Biochemist: What is the target, and where does the antibody sit on it?

Structural biologist: It is a DUF2793 domain-containing protein from Oxalobacteraceae. The modelled site is one face of a helix and the loops on either side.

Biochemist: The target sequence is: MRTPNNGSMAYAPGDPPADPAQLQRYLREELAKVSAVLSLIGAGHLDKQHAPPAKPRDGDIRYADGAQWNPGGGAGVYYYNGAIWTKL

The starting antibody Fv is: VH: QVQLQQSGPRLVRPSQTLSLTCAISGDSVNNVLNAWSWIRQSPSRGLEWLGRTQKIPNPKNYYAVSVKSRITVNPDTSRNQFTLQLNSVTPEDTALYYCARIPLFGPGSGAFDYWGQGTLVTVSS VL: QSALTQPASVSGSPGQSITISCTGTSSDVEDFYDVSWYQQHPDKAPKVLLYDVSKRPSGVSSRFSGSKSGNTASLTISGLQAEDQADYHCSSFGFFGPDVFGGGTKLTVL

The predicted pose of the binder on its target:
Amino acid sequence: MRTPNNGSMAYAPGDPPADPAQLQRYLREELAKVSAVLSLIGAGHLDKQHAPPAKPRDGDIRYADGAQWNPGGGAGVYYYNGAIWTKL
Amino acid sequence: QVQLQQSGPRLVRPSQTLSLTCAISGDSVNNVLNAWSWIRQSPSRGLEWLGRTQKIPNPKNYYAVSVKSRITVNPDTSRNQFTLQLNSVTPEDTALYYCARIPLFGPGSGAFDYWGQGTLVTVSS
Amino acid sequence: QSALTQPASVSGSPGQSITISCTGTSSDVEDFYDVSWYQQHPDKAPKVLLYDVSKRPSGVSSRFSGSKSGNTASLTISGLQAEDQADYHCSSFGFFGPDVFGGGTKLTVL
């Protein structure tokens, strides 16, 4: 059993606990994760993608792995113009 | 295709330092989205997390209280590996040692999703 | 010593459902949070079954499900099969540490 090879900054918080005694731990943990993801976004981090997005939009930017997903120029950063992915 | 390959001595004398290496393929030890951990297993104590090295929000190591005074985990970007050093070992440190990866976000987050093959280390005179 | 308590053993017959508990035990240690479950067959490294309490990685059978109530997480195995005979471990992850494991549960399939 395996998960994505290079990881992902995809983040969704878990449900808040019903027990108020556990809420402080929940807040500490989830705010730390949000802070870390925001720092990656602020730095312009792009997850390495192993498949194209299902519904690409004009202006999307993605980092392709060059193997499981190769838009034509190998591994690297690509821009979607509404029709094709162009390597930057 | 992430693989963790362990190496290191299998016999260590009491009071010496236990050193193990975990080489990574299919991912980078410098990848900020994942953390890199050491875990050991013995019949008397089961699985025991020892520590991990983590890059975000700031590079820092986290260690189990039971070994915190004796443990160091070091990433090595140039060789794409990370090491365990456990100082002043006693026979109670005899165990099967594993390295493992934890994704910090997304699928599998918070779980040890890839493990090394294990290294049985005996601490004995 | 483990901050998470699991029963030492459980047993069930093929086709039945069984549940393994994992309980946080100390007010002086942070209660467990991001709970994961692992299956371990003899002479093999553990394999993740569930993360974040109830989420299954790709390729893990839907016979494995998880829940958490209060300070106790539960792994349920439905439709028990002979190959489910193994050791089962729970763990708790903290983003700033510490990580902890339960003591482990041996499942016997009768």
């Amino acid at each position: 059993m395996r998960t994505p090879n290079n990881g992902s900054m995809a983040y969704a918080p878990g449900d808040p606990p019903a027990d108020p005694a556990q809420l402080q731990r929940y807040l500490r943990e989830e705010l730390a994760k949000v802070s870390a993801v925001l720092s990656l976004i602020g730095a312009g981090h792009l997850d390495k993608q192993h498949a194209p997005p299902a519904k690409p939009r004009d202006g999307d930017i993605r980092y392709a792995d060059g193997a499981q997903w190769n838009p034509g120029g190998g591994a690297g950063v690509y821009y979607y113009n509404g029709a094709i992915w162009t390597k930057l | 295709q992430v693989q963790l390959q362990q190496s290191g001595p299998r016999l260590v004398r009491p009071s010496q330092t236990l050193s193990l290496t975990c080489a990574i393929s299919g991912d980078s030890v410098n990848n900020v989205l994942n953390a890199w951990s050491w875990i050991r297993q013995s019949p008397s104590r089961g699985l025991e997390w020892l520590g991990r090295t983590q890059k975000i929000p700031n590079p820092k190591n986290y260690y189990a209280v039971s070994v915190k005074s004796r443990i160091t985990v070091n990433p090595d970007t140039s060789r794409n590996q990370f090491t365990l050093q456990l100082n002043s070992v006693t026979p109670e440190d005899t165990a099967l040692y594993y390295c493992a990866r934890i994704p910090l976000f997304g699928p599998g987050s918070g779980a040890f999703d890839y493990w090394g093959q294990g290294t049985l280390v005996t601490v004995s005179s | 010593q483990s901050a998470l308590t699991q029963p030492a053993s459980v047993s069930g017959s093929p086709g039945q459902s069984i549940t393994i508990s994992c309980t946080g035990t100390s007010s002086d240690v942070e209660d467990f949070y991001d709970v994961s479950w692992y299956q371990q067959h003899p002479d093999k490294a553990p394999k993740v079954l569930l993360y974040d309490v109830s989420k299954r990685p790709s390729g893990v059978s839907s016979r494995f499900s998880g829940s958490k109530s209060g300070n106790t997480a539960s792994l349920t195995i439905s439709g028990l099969q002979a190959e489910d005979q193994a050791d089962y471990h729970c763990s708790s992850f903290g983003f700033f540490g510490p990580d902890v494991f339960g003591g482990g549960t041996k499942l016997t399939v009768l």

How should I read what follows?

Structural biologist: Every structure and outcome here is predicted, not measured. H: and L: mark the antibody's heavy and light chains, and target residues have no prefix. Numbering is sequential along each chain.

Biochemist: The first step is H:Arg101Trp + L:Tyr33Arg. What do the original residues do?

Structural biologist: H:Arg101, in CDR-H3, hydrogen-bonds to Thr3 and the backbone of Pro4 and Asn5. L:Tyr33, in CDR-L1, lies against Arg25, Tyr26 and Glu29 and bonds to Glu30. Predicted binding is unchanged, so the start remains the incumbent, the best design so far. Tryptophan rests on Thr3 and arginine forms a salt bridge with Glu30, perhaps offsetting the lost bonds.

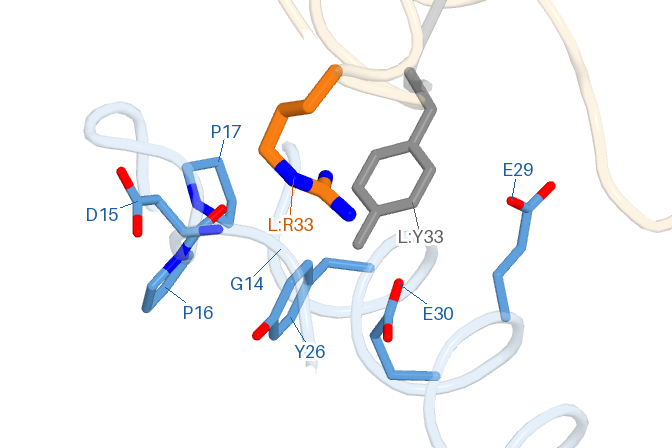
L:Tyr33Arg near Tyr26, Glu29 and Glu30, with the old side chain gray, the new one orange and target residues blue. In every panel, a dashed line is a polar contact in that particular model; a bond that most other predictions lack is treated as absent in the text.

Biochemist: What about L:Phe95Asn + L:Phe96Val, in CDR-L3?

Structural biologist: Both rings touch Ala32, and L:Phe95 also covers Lys33 and Ala36 while its backbone bonds to Glu29. The variant ranks worse. It cannot be placed reliably, possibly because the helix loses too much hydrophobic cover.

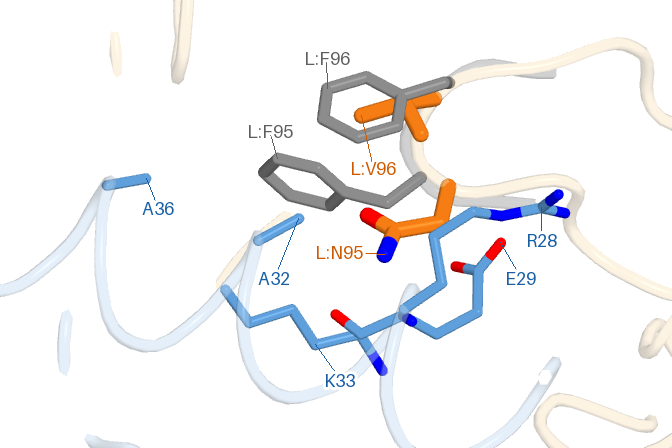
L:Phe95Asn + L:Phe96Val laid onto the earlier pose, beside Ala32, Lys33 and Ala36.

Biochemist: And H:Gly26Met + L:Pro57Ala?

Structural biologist: The CDR-H1 glycine grazes Asn5 and Asn6, and the CDR-L2 proline rests on Met1. The pair is predicted to be tolerated. H:Met26 gains a backbone hydrogen bond to Asn6, and the Met1 contact disappears, suggesting it matters little.

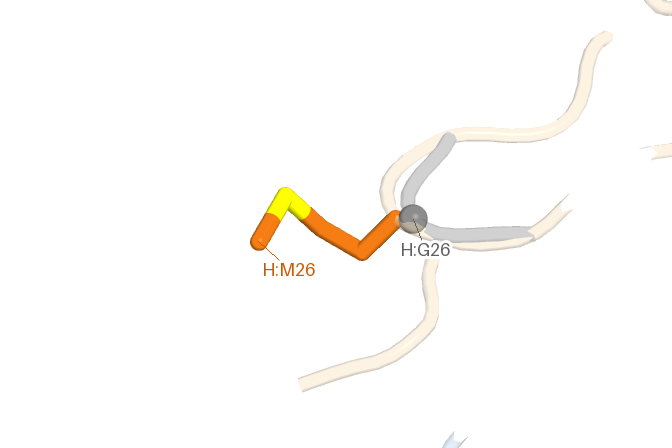
H:Gly26Met, with no target residue near enough to draw.

Biochemist: How does L:Pro57Phe + L:Phe95Arg fare?

Structural biologist: This replaces the proline on Met1 and the ring over Ala32, Lys33 and Ala36. Predicted binding is reduced, with no dependable pose. Arginine beside Lys33 may be repelled, though neither swap is isolated.

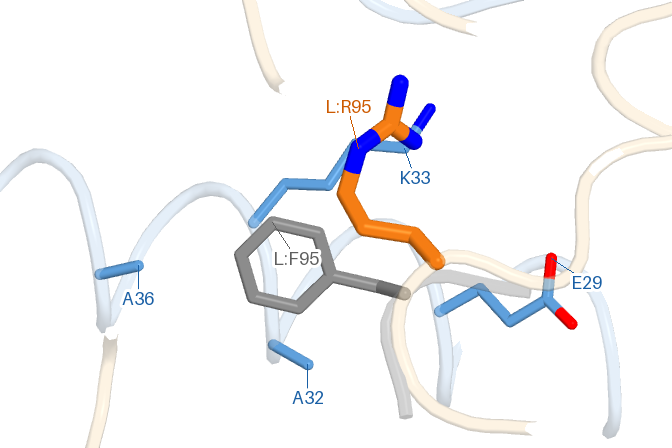
L:Phe95Arg with Glu29, Ala32, Lys33 and Ala36.

Biochemist: Next is H:Tyr114His + L:Pro57Met.

Structural biologist: The CDR-H3 tyrosine skims Thr3 and Asn5, while the proline touches Met1. The variant ranks about level. Neither replacement holds a contact, so both positions look peripheral.

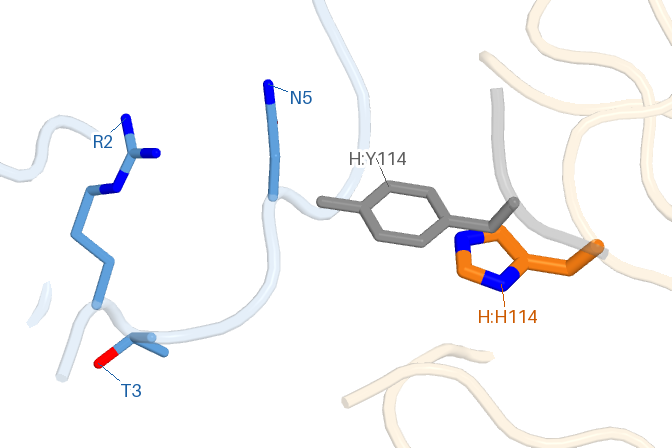
H:Tyr114His near Arg2, Thr3 and Asn5.

Biochemist: What happens with H:Leu33Asp + H:Phe105Arg?

Structural biologist: The CDR-H1 leucine nestles against Gly7, Ser8, Met9 and His45, and the CDR-H3 phenylalanine against Met9, Lys33 and Val37. The swaps are predicted to be damaging. No trustworthy pose emerges, but burying charges against partly nonpolar surfaces is a plausible cost.

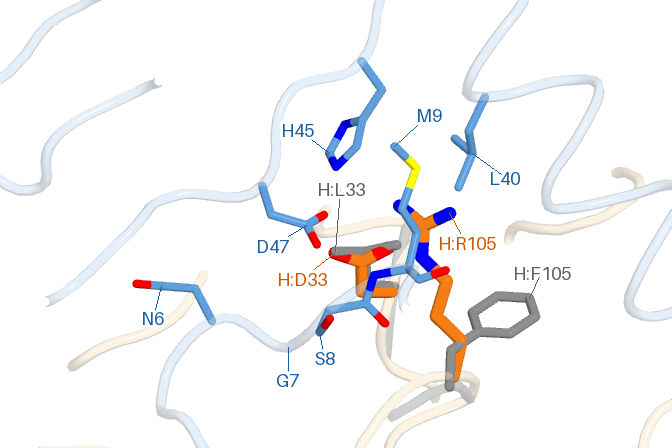
H:Leu33Asp + H:Phe105Arg overlaid on the earlier pose, near Met9, His45 and Asp47.

Biochemist: And H:Asp113Thr + L:Asp31Asn?

Structural biologist: H:Asp113, in CDR-H3, hydrogen-bonds to Thr3, and the backbone of L:Asp31, in CDR-L1, to Arg25. Predicted binding holds steady. Both bonds vanish, so neither seems essential.

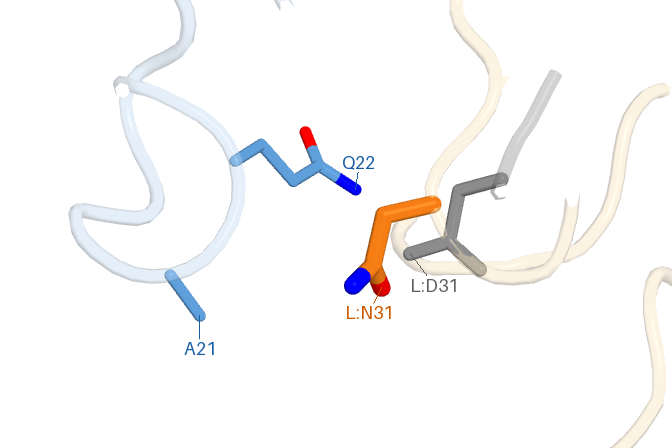
L:Asp31Asn beside Ala21 and Gln22.

Biochemist: What about H:Ile56Leu + H:Pro107Leu?

Structural biologist: The CDR-H2 isoleucine meets Ala36, and the CDR-H3 proline meets Pro4. The ranking hardly moves. Each leucine keeps its predecessor's contact, presumably because similar nonpolar surface suffices.

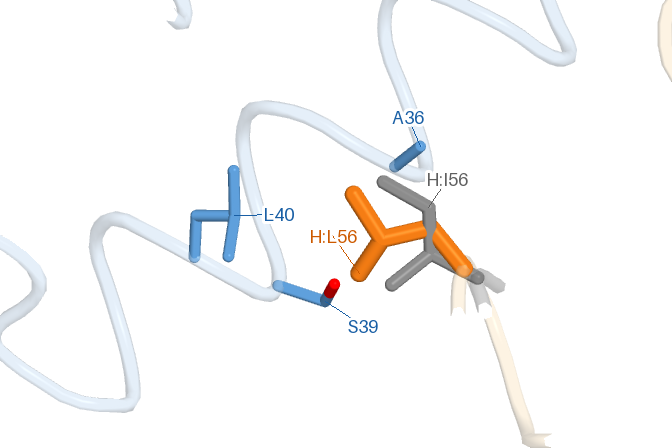
H:Ile56Leu with Ala36, Ser39 and Leu40.

Biochemist: Then H:Phe105Tyr + L:Pro57Leu?

Structural biologist: The ring sits among Met9, Lys33 and Val37, the proline on Met1. This step is predicted to impair binding, and its pose is uncertain. Since L:Pro57 accepts alanine and methionine, suspicion falls on the tyrosine hydroxyl entering a greasy patch.

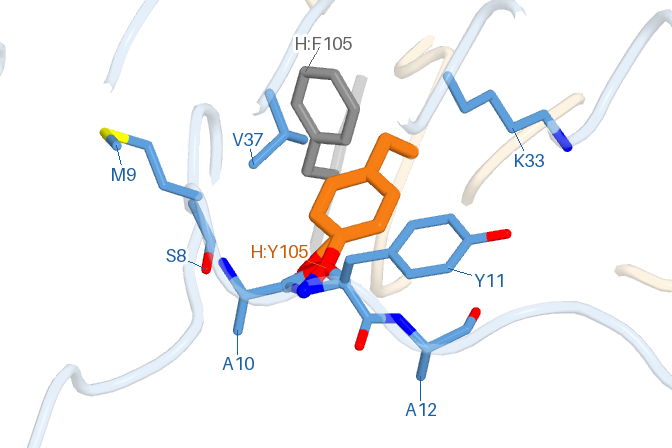
H:Phe105Tyr among Met9, Tyr11, Lys33 and Val37.

Biochemist: How about L:Gly94Ser + L:Phe96Leu?

Structural biologist: In CDR-L3, the glycine only brushes Arg25 and Glu29, and the phenylalanine touches Ala32. Predicted binding is improved, making this the incumbent. L:Ser94 hydrogen-bonds to Glu29, while L:Leu96 fits against Arg28, Glu29 and Ala32 and adds a backbone bond to Glu29. That grip probably outweighs the lost bond from L:Tyr33 to Glu30.

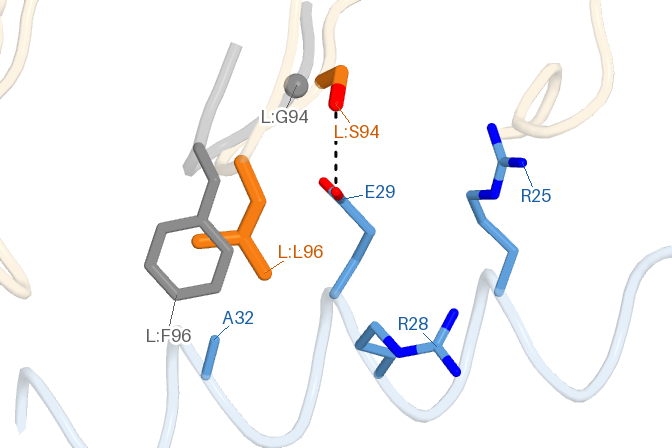
L:Gly94Ser + L:Phe96Leu with Arg25, Arg28, Glu29 and Ala32.

Biochemist: On that background, what does H:Leu33Tyr + L:Tyr33Arg do?

Structural biologist: The leucine lies along Gly7, Ser8 and Met9, and L:Tyr33 now touches Tyr26 and bonds to Glu29. The pair is predicted to destabilize the complex. The pose shifts, H:Tyr33 bonds to His45 and Asp47, and H:Phe105 leaves Met9. L:Arg33 bridges to Glu29 and Glu30 but approaches the positive Lys33. Either the added bulk or that repulsion could be responsible.

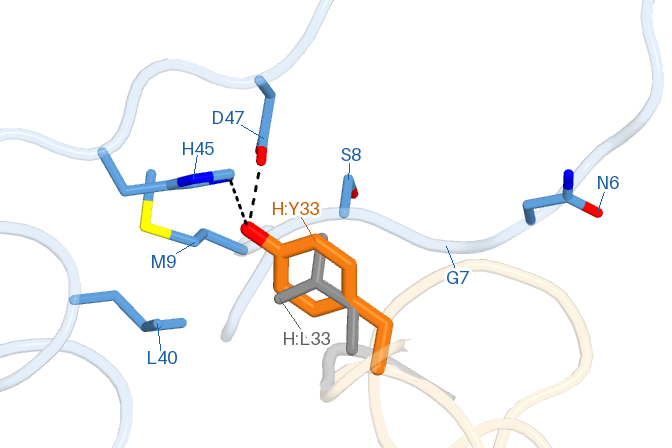
H:Leu33Tyr near Met9, Leu40, His45 and Asp47.

Biochemist: And H:Tyr114Val + L:Tyr33Asn?

Structural biologist: The first tyrosine grazes the target's N-terminus, and the second engages Tyr26 and Glu29. The swaps are predicted to be tolerated. Valine makes no lasting contact, while asparagine reaches Gly14 and the Asp15 backbone, which may compensate.

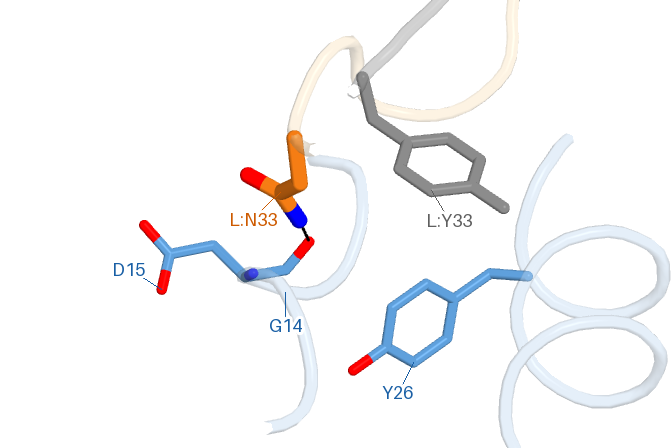
L:Tyr33Asn near Gly14, Asp15 and Tyr26, with the old binder laid onto the new pose.

Biochemist: What about H:Asp113Glu + L:Asp52His?

Structural biologist: H:Asp113 bonds to Thr3, and L:Asp52, in CDR-L2, scarcely reaches Gly14. Predicted binding is unchanged. Glutamate releases Thr3 and histidine just skims Ala12. A new salt bridge from L:Asp31 to Arg25 may help balance the losses.

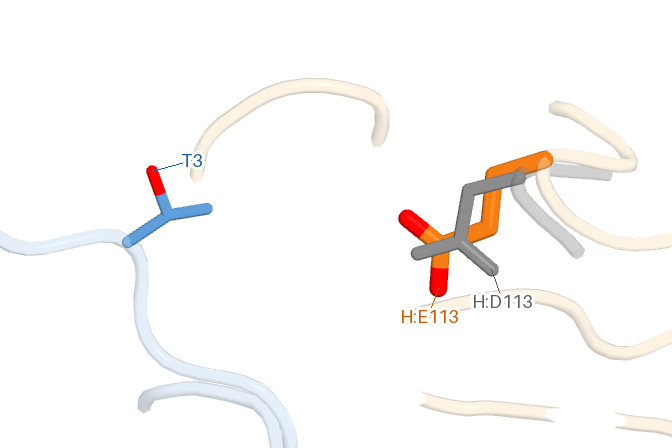
H:Asp113Glu beside Thr3.

Biochemist: Next comes H:Gly26Glu + H:Ile56Val.

Structural biologist: The glycine hovers by Asn5 and Asn6, and the isoleucine touches Ala36. This ranks alongside the incumbent. Glutamate stays at the margin and valine still reaches Ala36, which likely explains the tie.

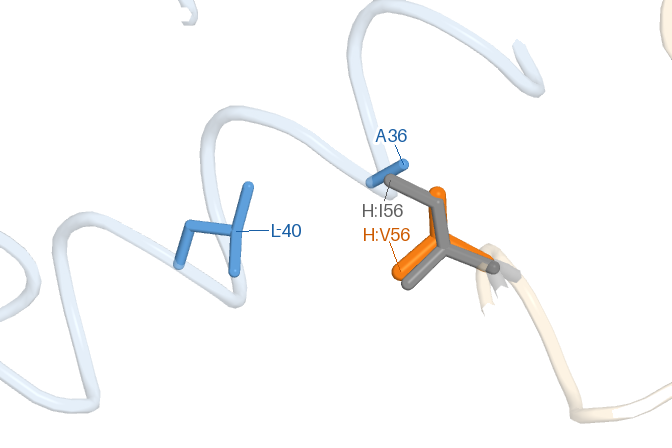
H:Ile56Val with Ala36 and Leu40.

Biochemist: And H:Asn31Gln + H:Phe105Leu?

Structural biologist: The CDR-H1 asparagine bonds to the Asn6 backbone, and the ring contacts Met9, Tyr11, Lys33 and Val37. The pair is predicted to be tolerated. Glutamine preserves the bond and leucine retains Met9 and Lys33, suggesting that nonpolar character matters more there than aromaticity.

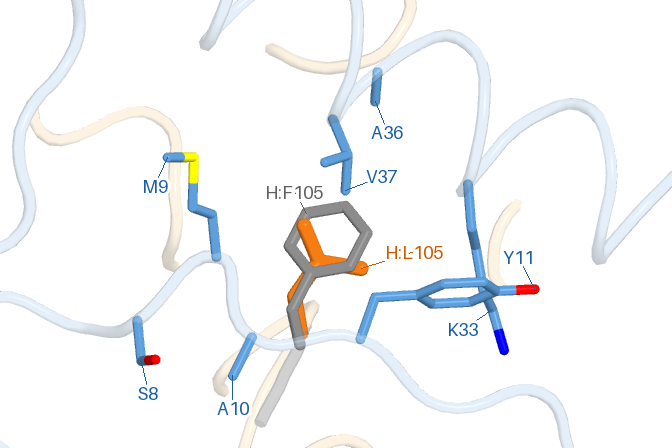
H:Phe105Leu among Met9, Tyr11, Lys33 and Val37.

Biochemist: How does H:Leu33Ser + L:Ser58Thr fare?

Structural biologist: The leucine rests on Gly7, Ser8 and Met9, while the CDR-L2 serine brushes Met1 and Arg2. The variant ranks far better and becomes the incumbent. In a shifted pose, H:Ser33 bonds to Asp47 through both side chain and backbone, H:Ser28 bonds to His50, and H:Asn31 trades Asn6 for the Lys48 backbone. L:Thr58 remains marginal, so H:Ser33 is the likelier cause. A small, neutral donor may let CDR-H1 settle against this loop as tyrosine or aspartate would not.

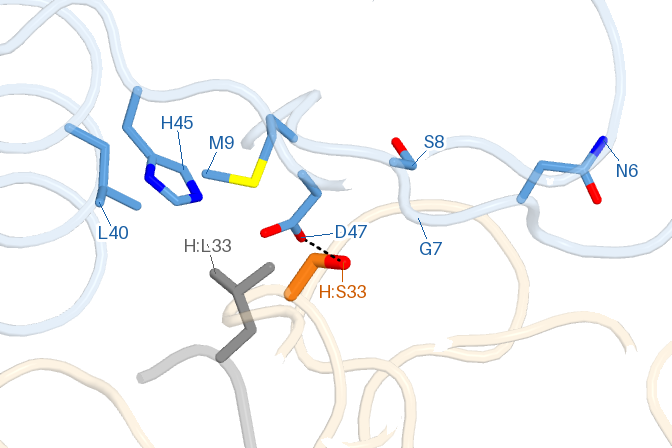
H:Leu33Ser near Gly7, Met9, His45 and Asp47.

Biochemist: From there, what about H:Asn31Glu + L:Ser94Asn?

Structural biologist: H:Asn31 lies against Asp47 and bonds to the Lys48 backbone, and L:Ser94 bonds to Glu29. Predicted binding is sharply reduced. Glutamate brings negative charge beside Asp47, neighbouring CDR-H1 contacts fall away, and L:Asn94 loses the Glu29 bond. Both swaps may contribute.

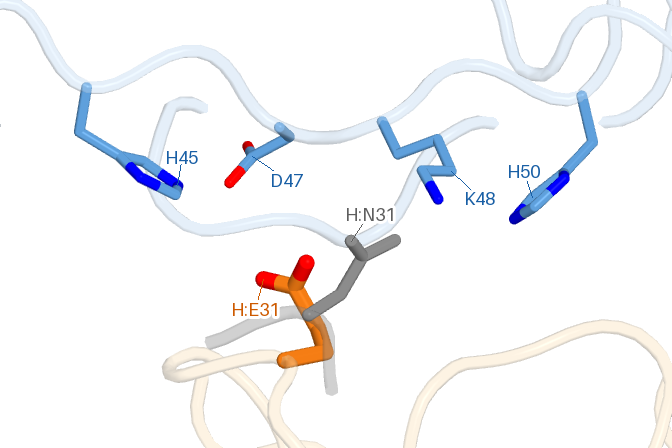
H:Asn31Glu with His45, Asp47, Lys48 and His50.

Biochemist: And L:Ser94Gly + L:Leu96Phe?

Structural biologist: This restores the starting residues where serine and leucine hold Glu29. It ranks far worse. Both positions lose their bonds to Glu29, and phenylalanine touches only Ala32, supporting the idea that this grip matters in the shifted pose too.

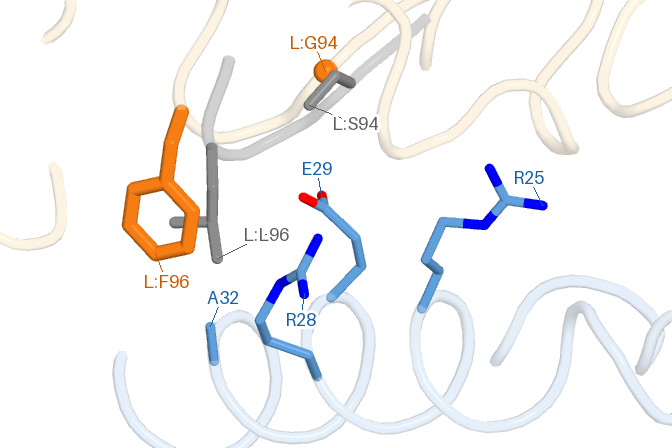
L:Ser94Gly + L:Leu96Phe with Arg25, Arg28, Glu29 and Ala32.

Biochemist: Which design is best overall?

Structural biologist: The one carrying H:Leu33Ser + L:Ser58Thr + L:Gly94Ser + L:Phe96Leu. It ranks far better than the start, and its interface is predicted with moderate confidence.

Its sequence is: VH: QVQLQQSGPRLVRPSQTLSLTCAISGDSVNNVSNAWSWIRQSPSRGLEWLGRTQKIPNPKNYYAVSVKSRITVNPDTSRNQFTLQLNSVTPEDTALYYCARIPLFGPGSGAFDYWGQGTLVTVSS VL: QSALTQPASVSGSPGQSITISCTGTSSDVEDFYDVSWYQQHPDKAPKVLLYDVSKRPTGVSSRFSGSKSGNTASLTISGLQAEDQADYHCSSFSFLGPDVFGGGTKLTVL

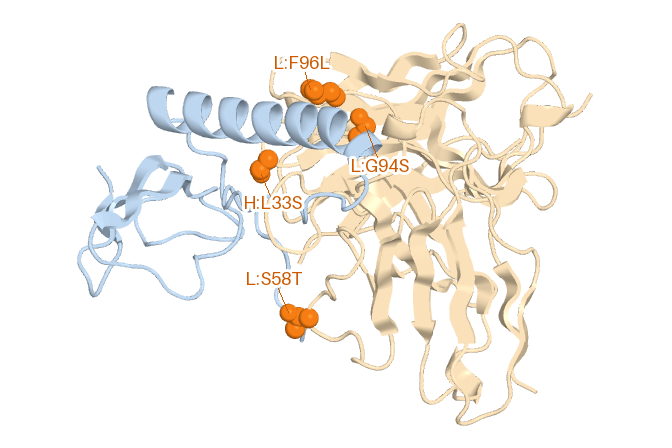
The whole final complex, with the target pale blue, the binder pale orange and side chains that differ from the start as orange spheres.

Biochemist: So what does this target want from a binder?

Structural biologist: The predictions favor hydrogen bonds to two acidic residues, with nonpolar packing between them. Asp47 and its loop suit small, neutral, polar partners, H:Ser33 and H:Asn31. Glu29 suits L:Ser94 paired with L:Leu96. Between these anchors, the models favor L:Phe95 over Ala32 and Lys33, and phenylalanine or leucine at H:105 against Met9 and Lys33. Contacts with the target's first few residues appear negotiable, and H:56 accepts isoleucine, leucine or valine.

Because the swaps come in pairs, individual blame is inferred. Still, the predictions disfavor negative charge near Asp47, bulk at H:33, polar or charged side chains at H:105 and L:95, and giving up the CDR-L3 bonds to Glu29.